Substitutions in a minibinder against a phage minor tail protein

The target was a minor tail protein from unclassified Caudoviricetes, possibly a single domain of it.

Target sequence: MFELVLCFPFGKGGRSDSVERISAGHVPQMGSTLNIDGGRRNGSWKVEHIGQTVTDGVLKNEIYVYLEESD

Starting minibinder: SREFELERGGARARVEAEGVRLRIRVTLGGREASEEVTSADEVPAYYYYATRSEVPPSRVSEPEVLERVAEYAFERLREELEEELRRRQ

Backbone model:
């Protein structure tokens, strides 16, 4: 299981909180669409970049997913 | 904790920093907008959108990184206030 840190550009939702954490069975691909149903971030989002970290030889299950608005 | 100011195009920001936590308050034309970075998780997000690069994990708390984050937040809040003022006529 992965923990995805969804990152949003400033101003979407007018919030001081720029990230949202979710659990997932896989990491979304770069360039794919992430549809969020409900809440202040409801809508279609493009996965612009994926950040992964290796710590002490282990790939962390915490994955940063950088999103952009999609029409 | 640290405090500094930013100014651009008639807008002013007062930034308060404590570790990775930032409070940015922007004023323009008598109106105010604010933003707060409350956790280390948010630094990578802000930094990515400011630079289109990932911040190295070891640099998340560096003053240069946090300053870049504050500058990005200032720019976005300033744009928000400018748009609001234009709509008011």
């Amino acid at each position: 299981m992965f923990e995805l840190v969804l990152c949003f550009p400033f101003g979407k939702g007018g919030r001081s909180d720029s990230v949202e954490r979710i659990s997932a069975g896989h990491v979304p691909q770069m360039g794919s669409t992430l549809n969020i149903d409900g809440g202040r971030r409801n809508g279609s989002w493009k996965v612009e970049h994926i950040g992964q970290t290796v710590t002490d030889g282990v790939l962390k299950n915490e994955i940063y997913v950088y999103l952009e608005e999609s029409d | 904790s640290r405090e500094f100011e930013l100014e651009r195009g008639g807008a002013r920001a007062r930034v308060e920093a404590e570790g990775v936590r930032l409070r940015i308050r922007v004023t323009l034309g008598g109106r105010e907008a604010s933003e707060e970075v409350t956790s280390a998780d948010e630094v990578p997000a802000y930094y990515y959108y400011a630079t289109r690069s990932e911040v190295p994990p070891s640099r998340v708390s560096e003053p240069e990184v946090l300053e870049r984050v504050a500058e990005y937040a200032f720019e976005r809040l300033r744009e928000e206030l400018e748009e609001e003022l234009r709509r008011r006529q």

Every structure and outcome here reflects a computed prediction of the interface, with nothing measured at the bench.

Round 1. The binder's first helix received glutamate in place of Pro44, which touched target Tyr64, and isoleucine in place of Tyr49, which lay against target Cys7, Phe8 and Pro9 and hydrogen-bonded to the Cys7 and Leu67 backbones. The variant ranked far worse than the starting design, which remained the reference. It could not be placed reliably. Losing the tyrosine's bonds may have mattered, though neither substitution was isolated.

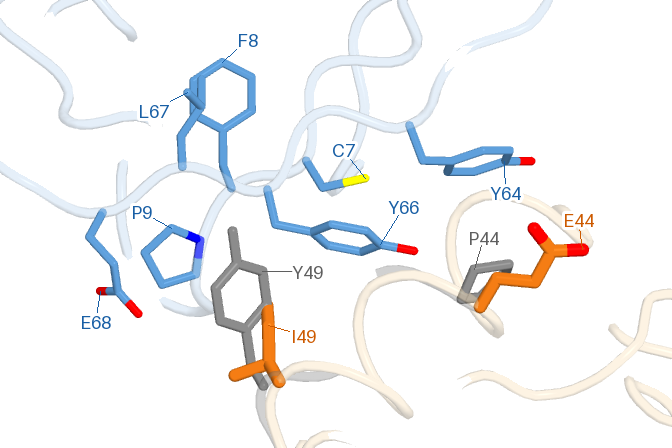
Isoleucine 49 and glutamate 44 overlaid on the earlier pose near target Cys7 and Tyr64, with old side chains gray, new ones orange and target residues blue. Here and below, any dashes link polar atoms that lie close in one sampled model; the text counts only contacts that most of the models share.

Round 2. Asparagine went in place of Glu35, a fourth-strand residue that contacted target Phe10, Arg15 and Ser16. The ranking was essentially unchanged. Asparagine retained Phe10, Arg15 and a hydrogen bond to the Ser16 backbone, suggesting that the charge was dispensable.

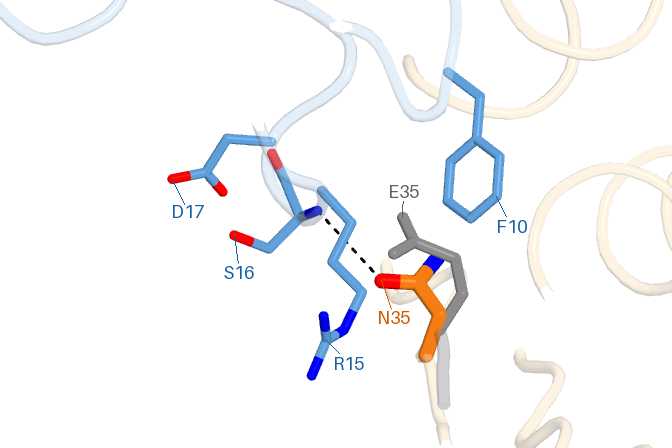
Asparagine in place of Glu35, beside target Phe10, Arg15 and Ser16.

Round 3. Isoleucine replaced first-helix Tyr46, which rested against target Phe10 and Ser18, and asparagine replaced loop residue Arg52, which formed a salt bridge with target Glu68. The calculation disfavored the pair. Isoleucine still touched Phe10, now joined by binder Ala73, but the Ser18 contact and the bridge disappeared. Either loss could have been responsible.

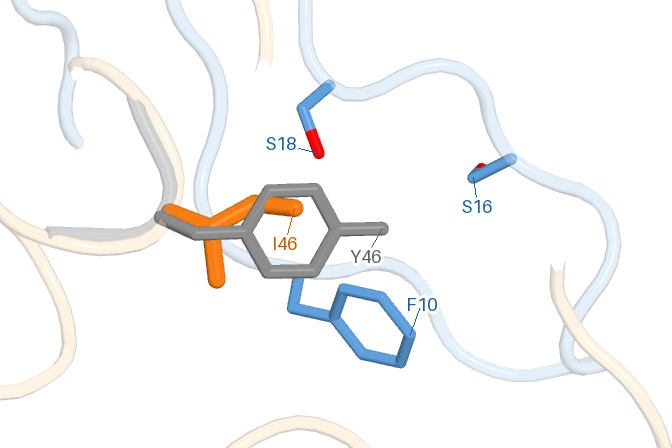
Isoleucine in place of Tyr46, near target Phe10 and Ser18.

Round 4. Histidine was tried in place of Tyr48, which leaned from the first helix onto target His49 and Tyr66. This ranked worse. Histidine kept both neighbors and added a hydrogen bond to target Glu48, but its smaller, more polar ring probably covered the aromatic patch less well.

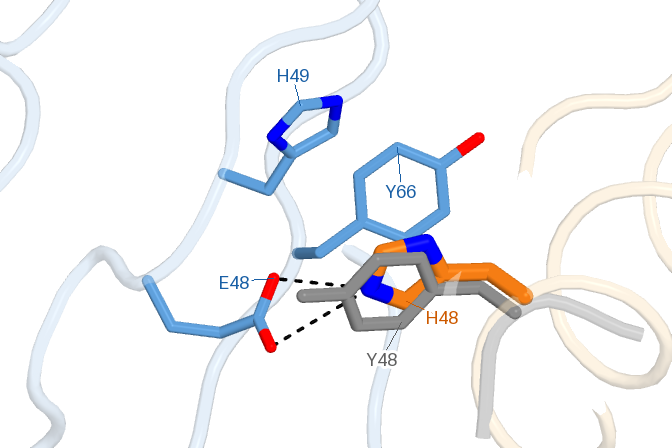
Histidine in place of Tyr48, with target Glu48, His49 and Tyr66.

Round 5. Alanine went in place of loop residue Glu54, which lay along target His49 and Tyr66 and hydrogen-bonded to the latter. The substitution was disfavored. Alanine only grazed the two rings, presumably too short to cover them, and could not supply the bond.

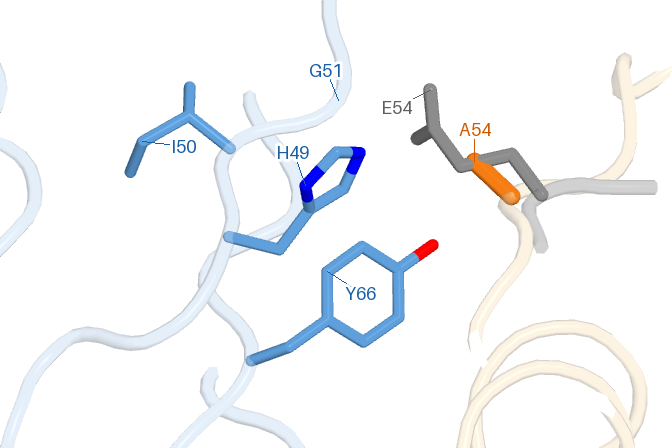
Alanine in place of Glu54, facing target His49 and Tyr66.

Round 6. The first helix took aspartate in place of Glu42 and proline in place of Ala45. Glu42 had touched target Val19 and bonded to the Ser18 backbone near Asp17, while Ala45 had touched target Cys7. The result ranked worse. Aspartate lost those contacts, while proline reached target Cys7, Phe10, Ser18 and Tyr66. The lost bond or proline's strain on the helix may have outweighed that gain.

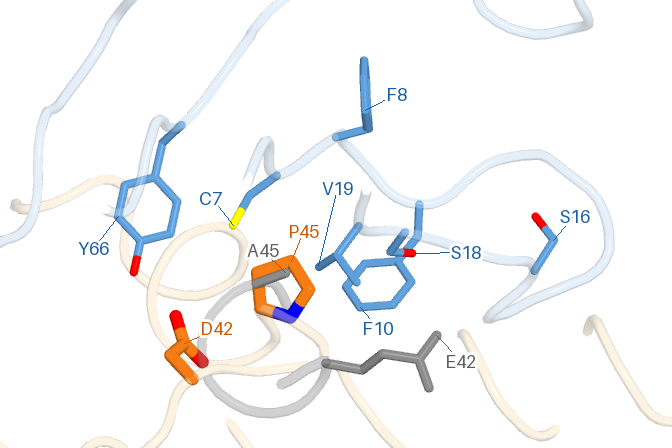
Proline 45 and aspartate 42, near target Cys7, Ser18 and Val19.

Round 7. Glutamine was put in place of Glu35, the strand residue bonded to target Ser16's backbone. The variant ranked about level with the reference. Glutamine still touched target Phe10 and Arg15 and bonded to the Arg15 backbone instead, so a neutral polar group again seemed sufficient.

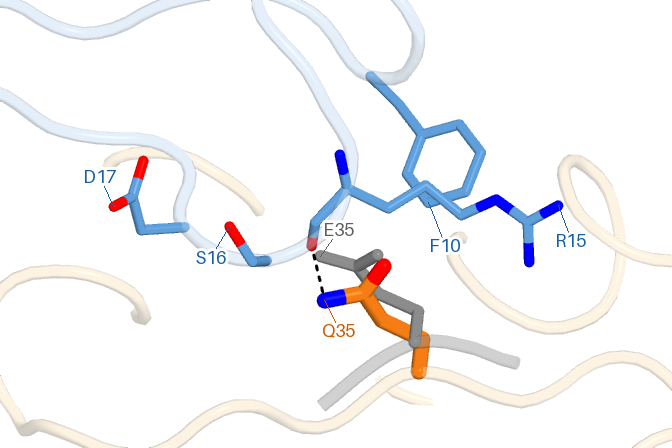
Glutamine in place of Glu35, beside target Phe10, Arg15 and Ser16.

Round 8. Arginine went in place of Glu42, close to target Asp17, and tyrosine in place of Ala45, against target Cys7. The calculation strongly disfavored this combination. Arginine formed a salt bridge with Asp17, and tyrosine reached target Cys7, Phe8, Ser18 and Val19. However, binder Glu54 lost target Tyr66, and binder Glu35 lost its backbone bond. The added bulk may have shifted the binder.

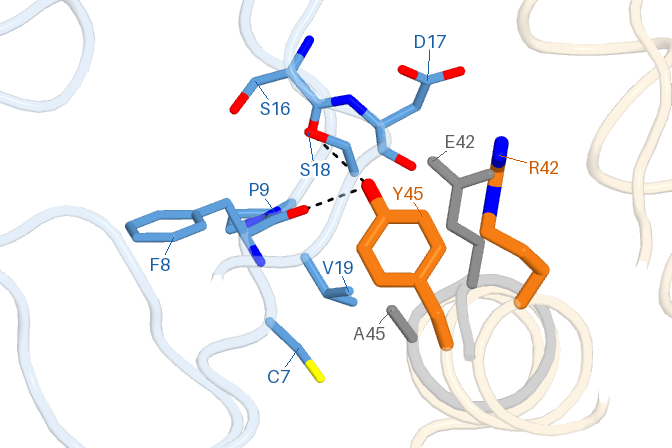
Tyrosine 45 and arginine 42, with target Cys7, Phe8 and Asp17.

Round 9. Methionine alone was tried in place of Glu42, the neighbor of target Asp17, Ser18 and Val19. The ranking hardly moved. Methionine touched only target Ser16; relief from the like charge of Asp17 perhaps offset the lost contacts.

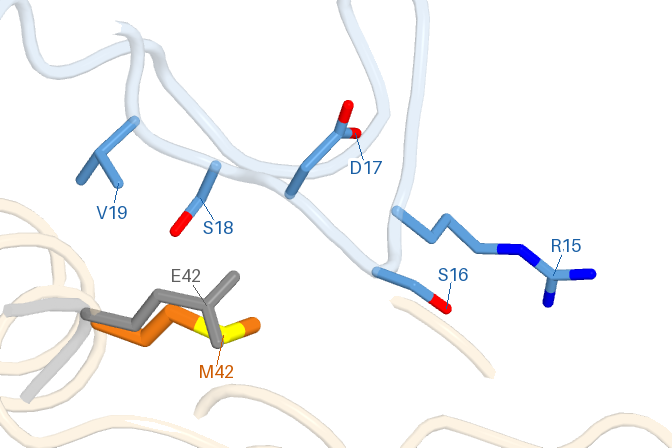
Methionine in place of Glu42, near target Ser16 and Asp17.

Round 10. Methionine replaced Tyr48, which met target His49 and Tyr66, and isoleucine replaced Tyr49, which bonded to the backbone of target Cys7 and Leu67. The design ranked far worse, with no dependable placement on the target. As in round 1, loss of Tyr49 was a plausible cause, but it was not isolated.

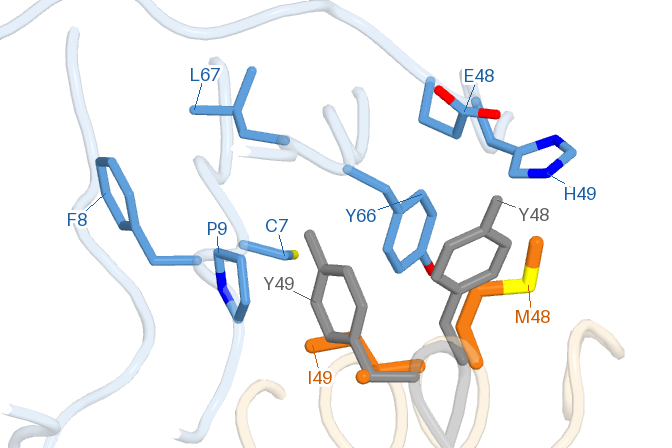
Isoleucine 49 and methionine 48, with target Cys7, His49, Tyr66 and Leu67.

Round 11. Arginine went in place of Pro44, the first-helix residue touching target Tyr64. This ranked better and became the reference. Arginine kept that contact, binder Asp41 settled against target Val19 and Tyr64, and binder Tyr49 reached target Glu68. Replacing proline may have let the helix sit more closely.

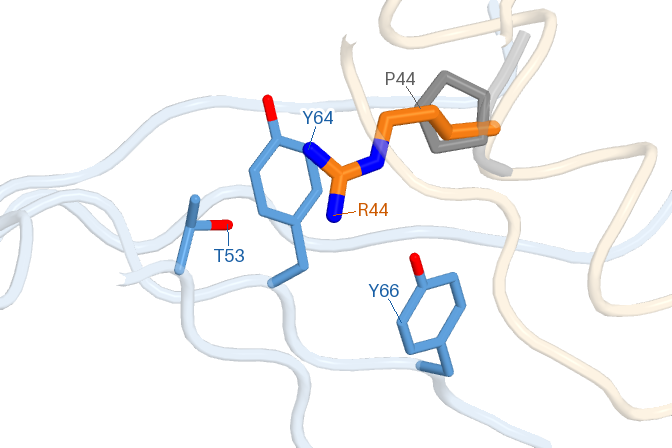
Arginine in place of Pro44, near target Thr53, Tyr64 and Tyr66.

Round 12. With Arg44 carried forward, lysine was put in place of Glu54, the loop's contact with target His49 and Tyr66. The calculation heavily disfavored it. Lysine retained only His49, suggesting that it could not replace a carboxylate as the hydrogen-bond partner of Tyr66.

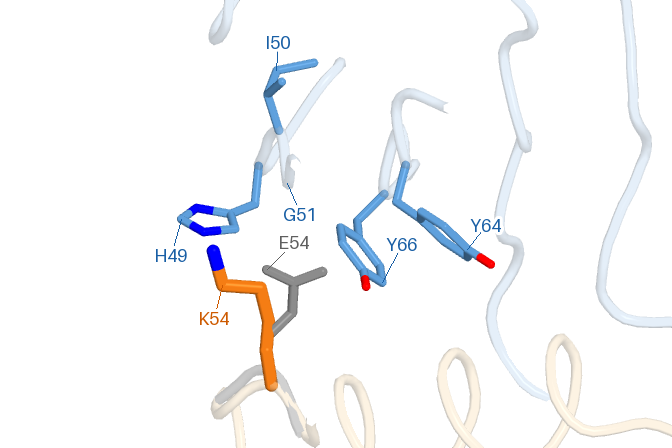
Lysine in place of Glu54, facing target His49 and Tyr66.

Round 13. Aspartate replaced Tyr46, which covered target Phe10 and Ser18, and arginine replaced Glu54, which met target His49 and Tyr66. Together they ranked far worse. Aspartate bonded to Ser18 but left Phe10. Arginine bonded to target Tyr66 and the Gln52 backbone but left His49. The new bonds apparently did not make up for the lost ring contacts or altered charges.

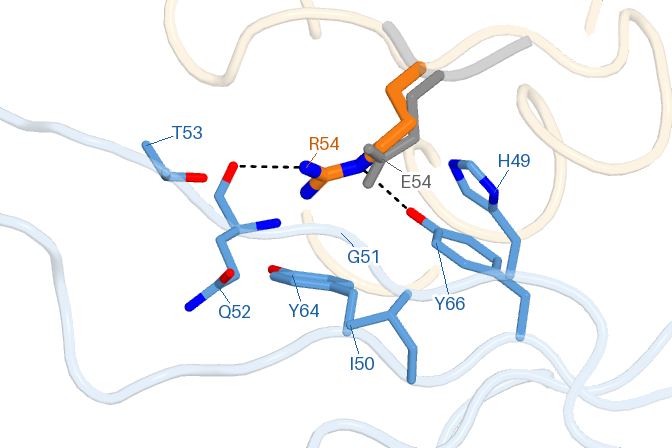
Arginine in place of Glu54, near target Gly51, Gln52 and Tyr66.

Round 14. Serine went in place of Glu54, the hydrogen-bond partner of target Tyr66. It ranked worse than the reference. Like alanine, serine scarcely reached target His49 or Tyr66, its hydroxyl probably held too far away to bond.

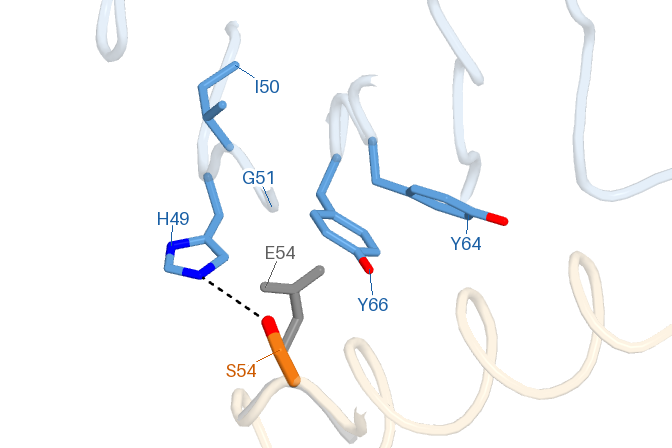
Serine in place of Glu54, facing target His49 and Tyr66.

Round 15. Tyrosine was tried in place of Glu54, at the same pair of target rings. The variant was strongly disfavored. Tyrosine touched target Tyr66 without bonding to it and lost His49, while binder Ser34 lost its backbone bond to target Arg15. The bulky ring may have disturbed the wider fit.

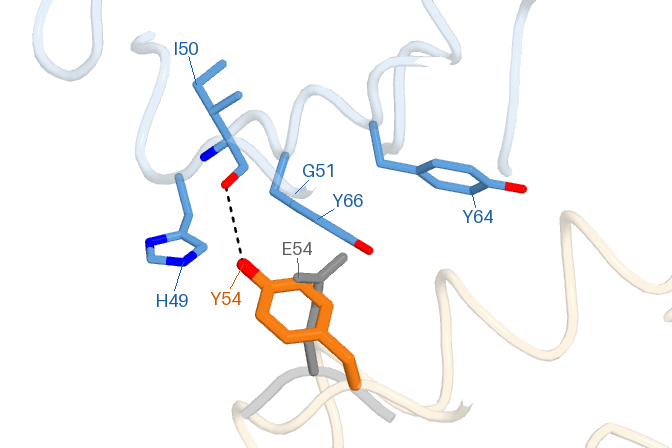
Tyrosine in place of Glu54, beside target His49 and Tyr66.

Round 16. Leucine went in place of fourth-strand Glu36, which had no lasting target contact, and serine in place of Ala45, which touched target Cys7. The calculation favored the pair, and both joined Arg44 in the reference. Leucine only brushed target Ser16, and serine kept Cys7. New hydrogen bonds linked binder Glu35 to target Ser16 and binder Tyr46 to target Gly14's backbone. The benefit may have been indirect and could not be assigned to either substitution.

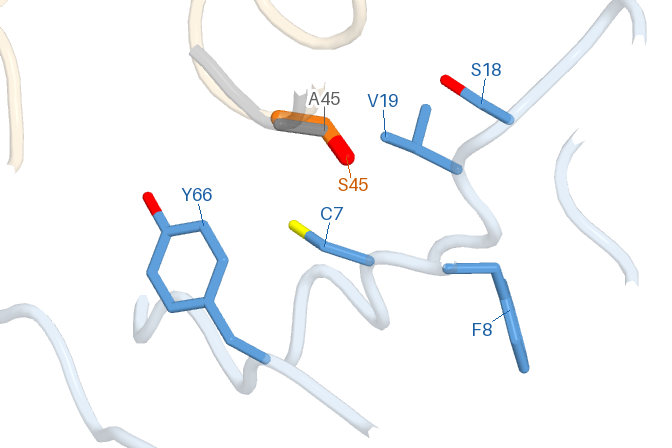
Serine in place of Ala45, near target Cys7, Phe8 and Ser18.

Round 17. Glutamate was put in place of Tyr48, which rested on target His49 and Tyr66. The design ranked worse. Both contacts persisted, and binder Arg44 gained a bond to target Thr53, but a carboxylate likely suited this patch less than a broad ring.

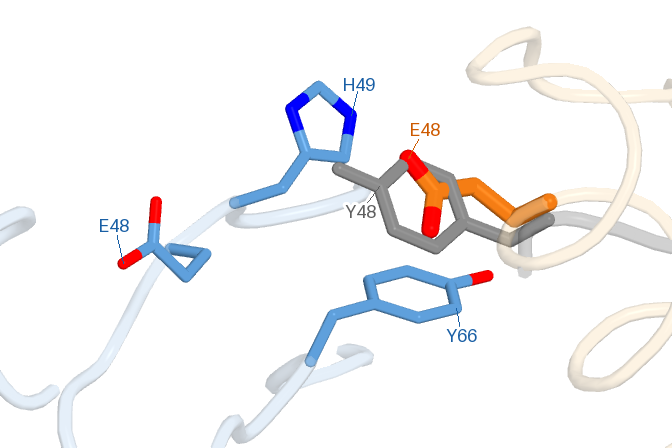
Glutamate in place of Tyr48, with target Glu48, His49 and Tyr66.

Round 18. Leucine went in place of Tyr48, against the same target rings. This ranked far worse. Leucine touched both, but binder Glu54 no longer lay against target Tyr66, and binder Glu35 lost a bond to target Ser16. Hydrophobicity without tyrosine's flat shape seemed insufficient.

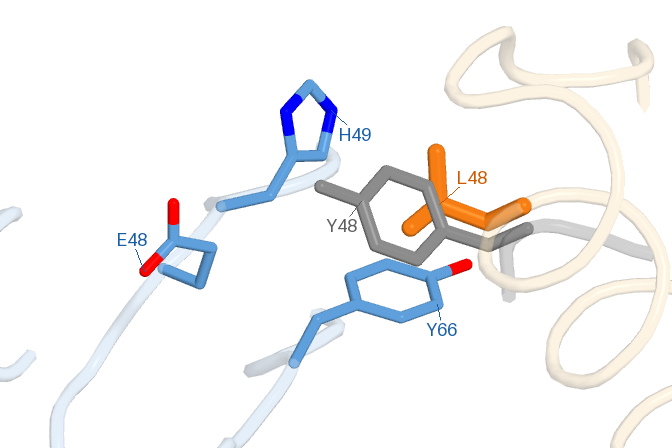
Leucine in place of Tyr48, beside target His49 and Tyr66.

Round 19. The second helix received lysine in place of Ala73, which lightly touched target Phe10. The calculation disfavored it. Lysine found no stable partner, and binder Glu35 lost its Phe10 contact and a salt bridge with target Arg15. The long, charged side chain may have unsettled its neighbors.

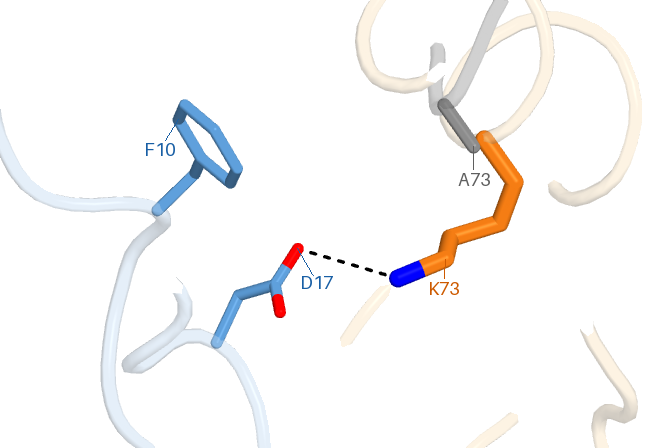
Lysine in place of Ala73, near target Phe10 and Asp17.

The best design came from round 16. It carried Leu36, Arg44 and Ser45, had a confidently predicted interface and ranked far better than the start.

Final sequence: SREFELERGGARARVEAEGVRLRIRVTLGGREASELVTSADEVRSYYYYATRSEVPPSRVSEPEVLERVAEYAFERLREELEEELRRRQ

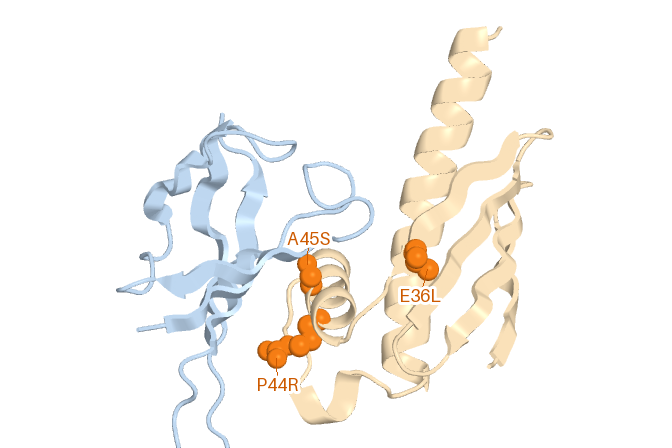
The final complex, with the target pale blue, the binder pale orange and the substituted side chains as orange spheres.

Overall, the predictions favored an interface built around three first-helix tyrosines. Binder Tyr48 covered target His49 and Tyr66 and outranked histidine, glutamate and leucine. Binder Tyr46 met target Phe10, and binder Tyr49 bonded to the target backbone at Cys7 and Leu67, though these two were changed only alongside other positions. In the binder's loop, glutamate was preferred at 54 for reaching both His49 and Tyr66 of the target and bonding to the latter. Salt bridges joined binder Asp41 and Arg52 to target Arg21 and Glu68, and the second helix also covered target Phe10.

Elsewhere on the binder, the calculation favored arginine over proline at 44 and a small serine at 45 together with leucine at 36. It tolerated neutral amides at 35 and methionine at 42. It argued against removing the three tyrosines, against short, positive or aromatic residues at 54, and against lysine at 73. Proline and tyrosine at 45 also looked unpromising, although, like arginine at 54, they appeared only in paired substitutions.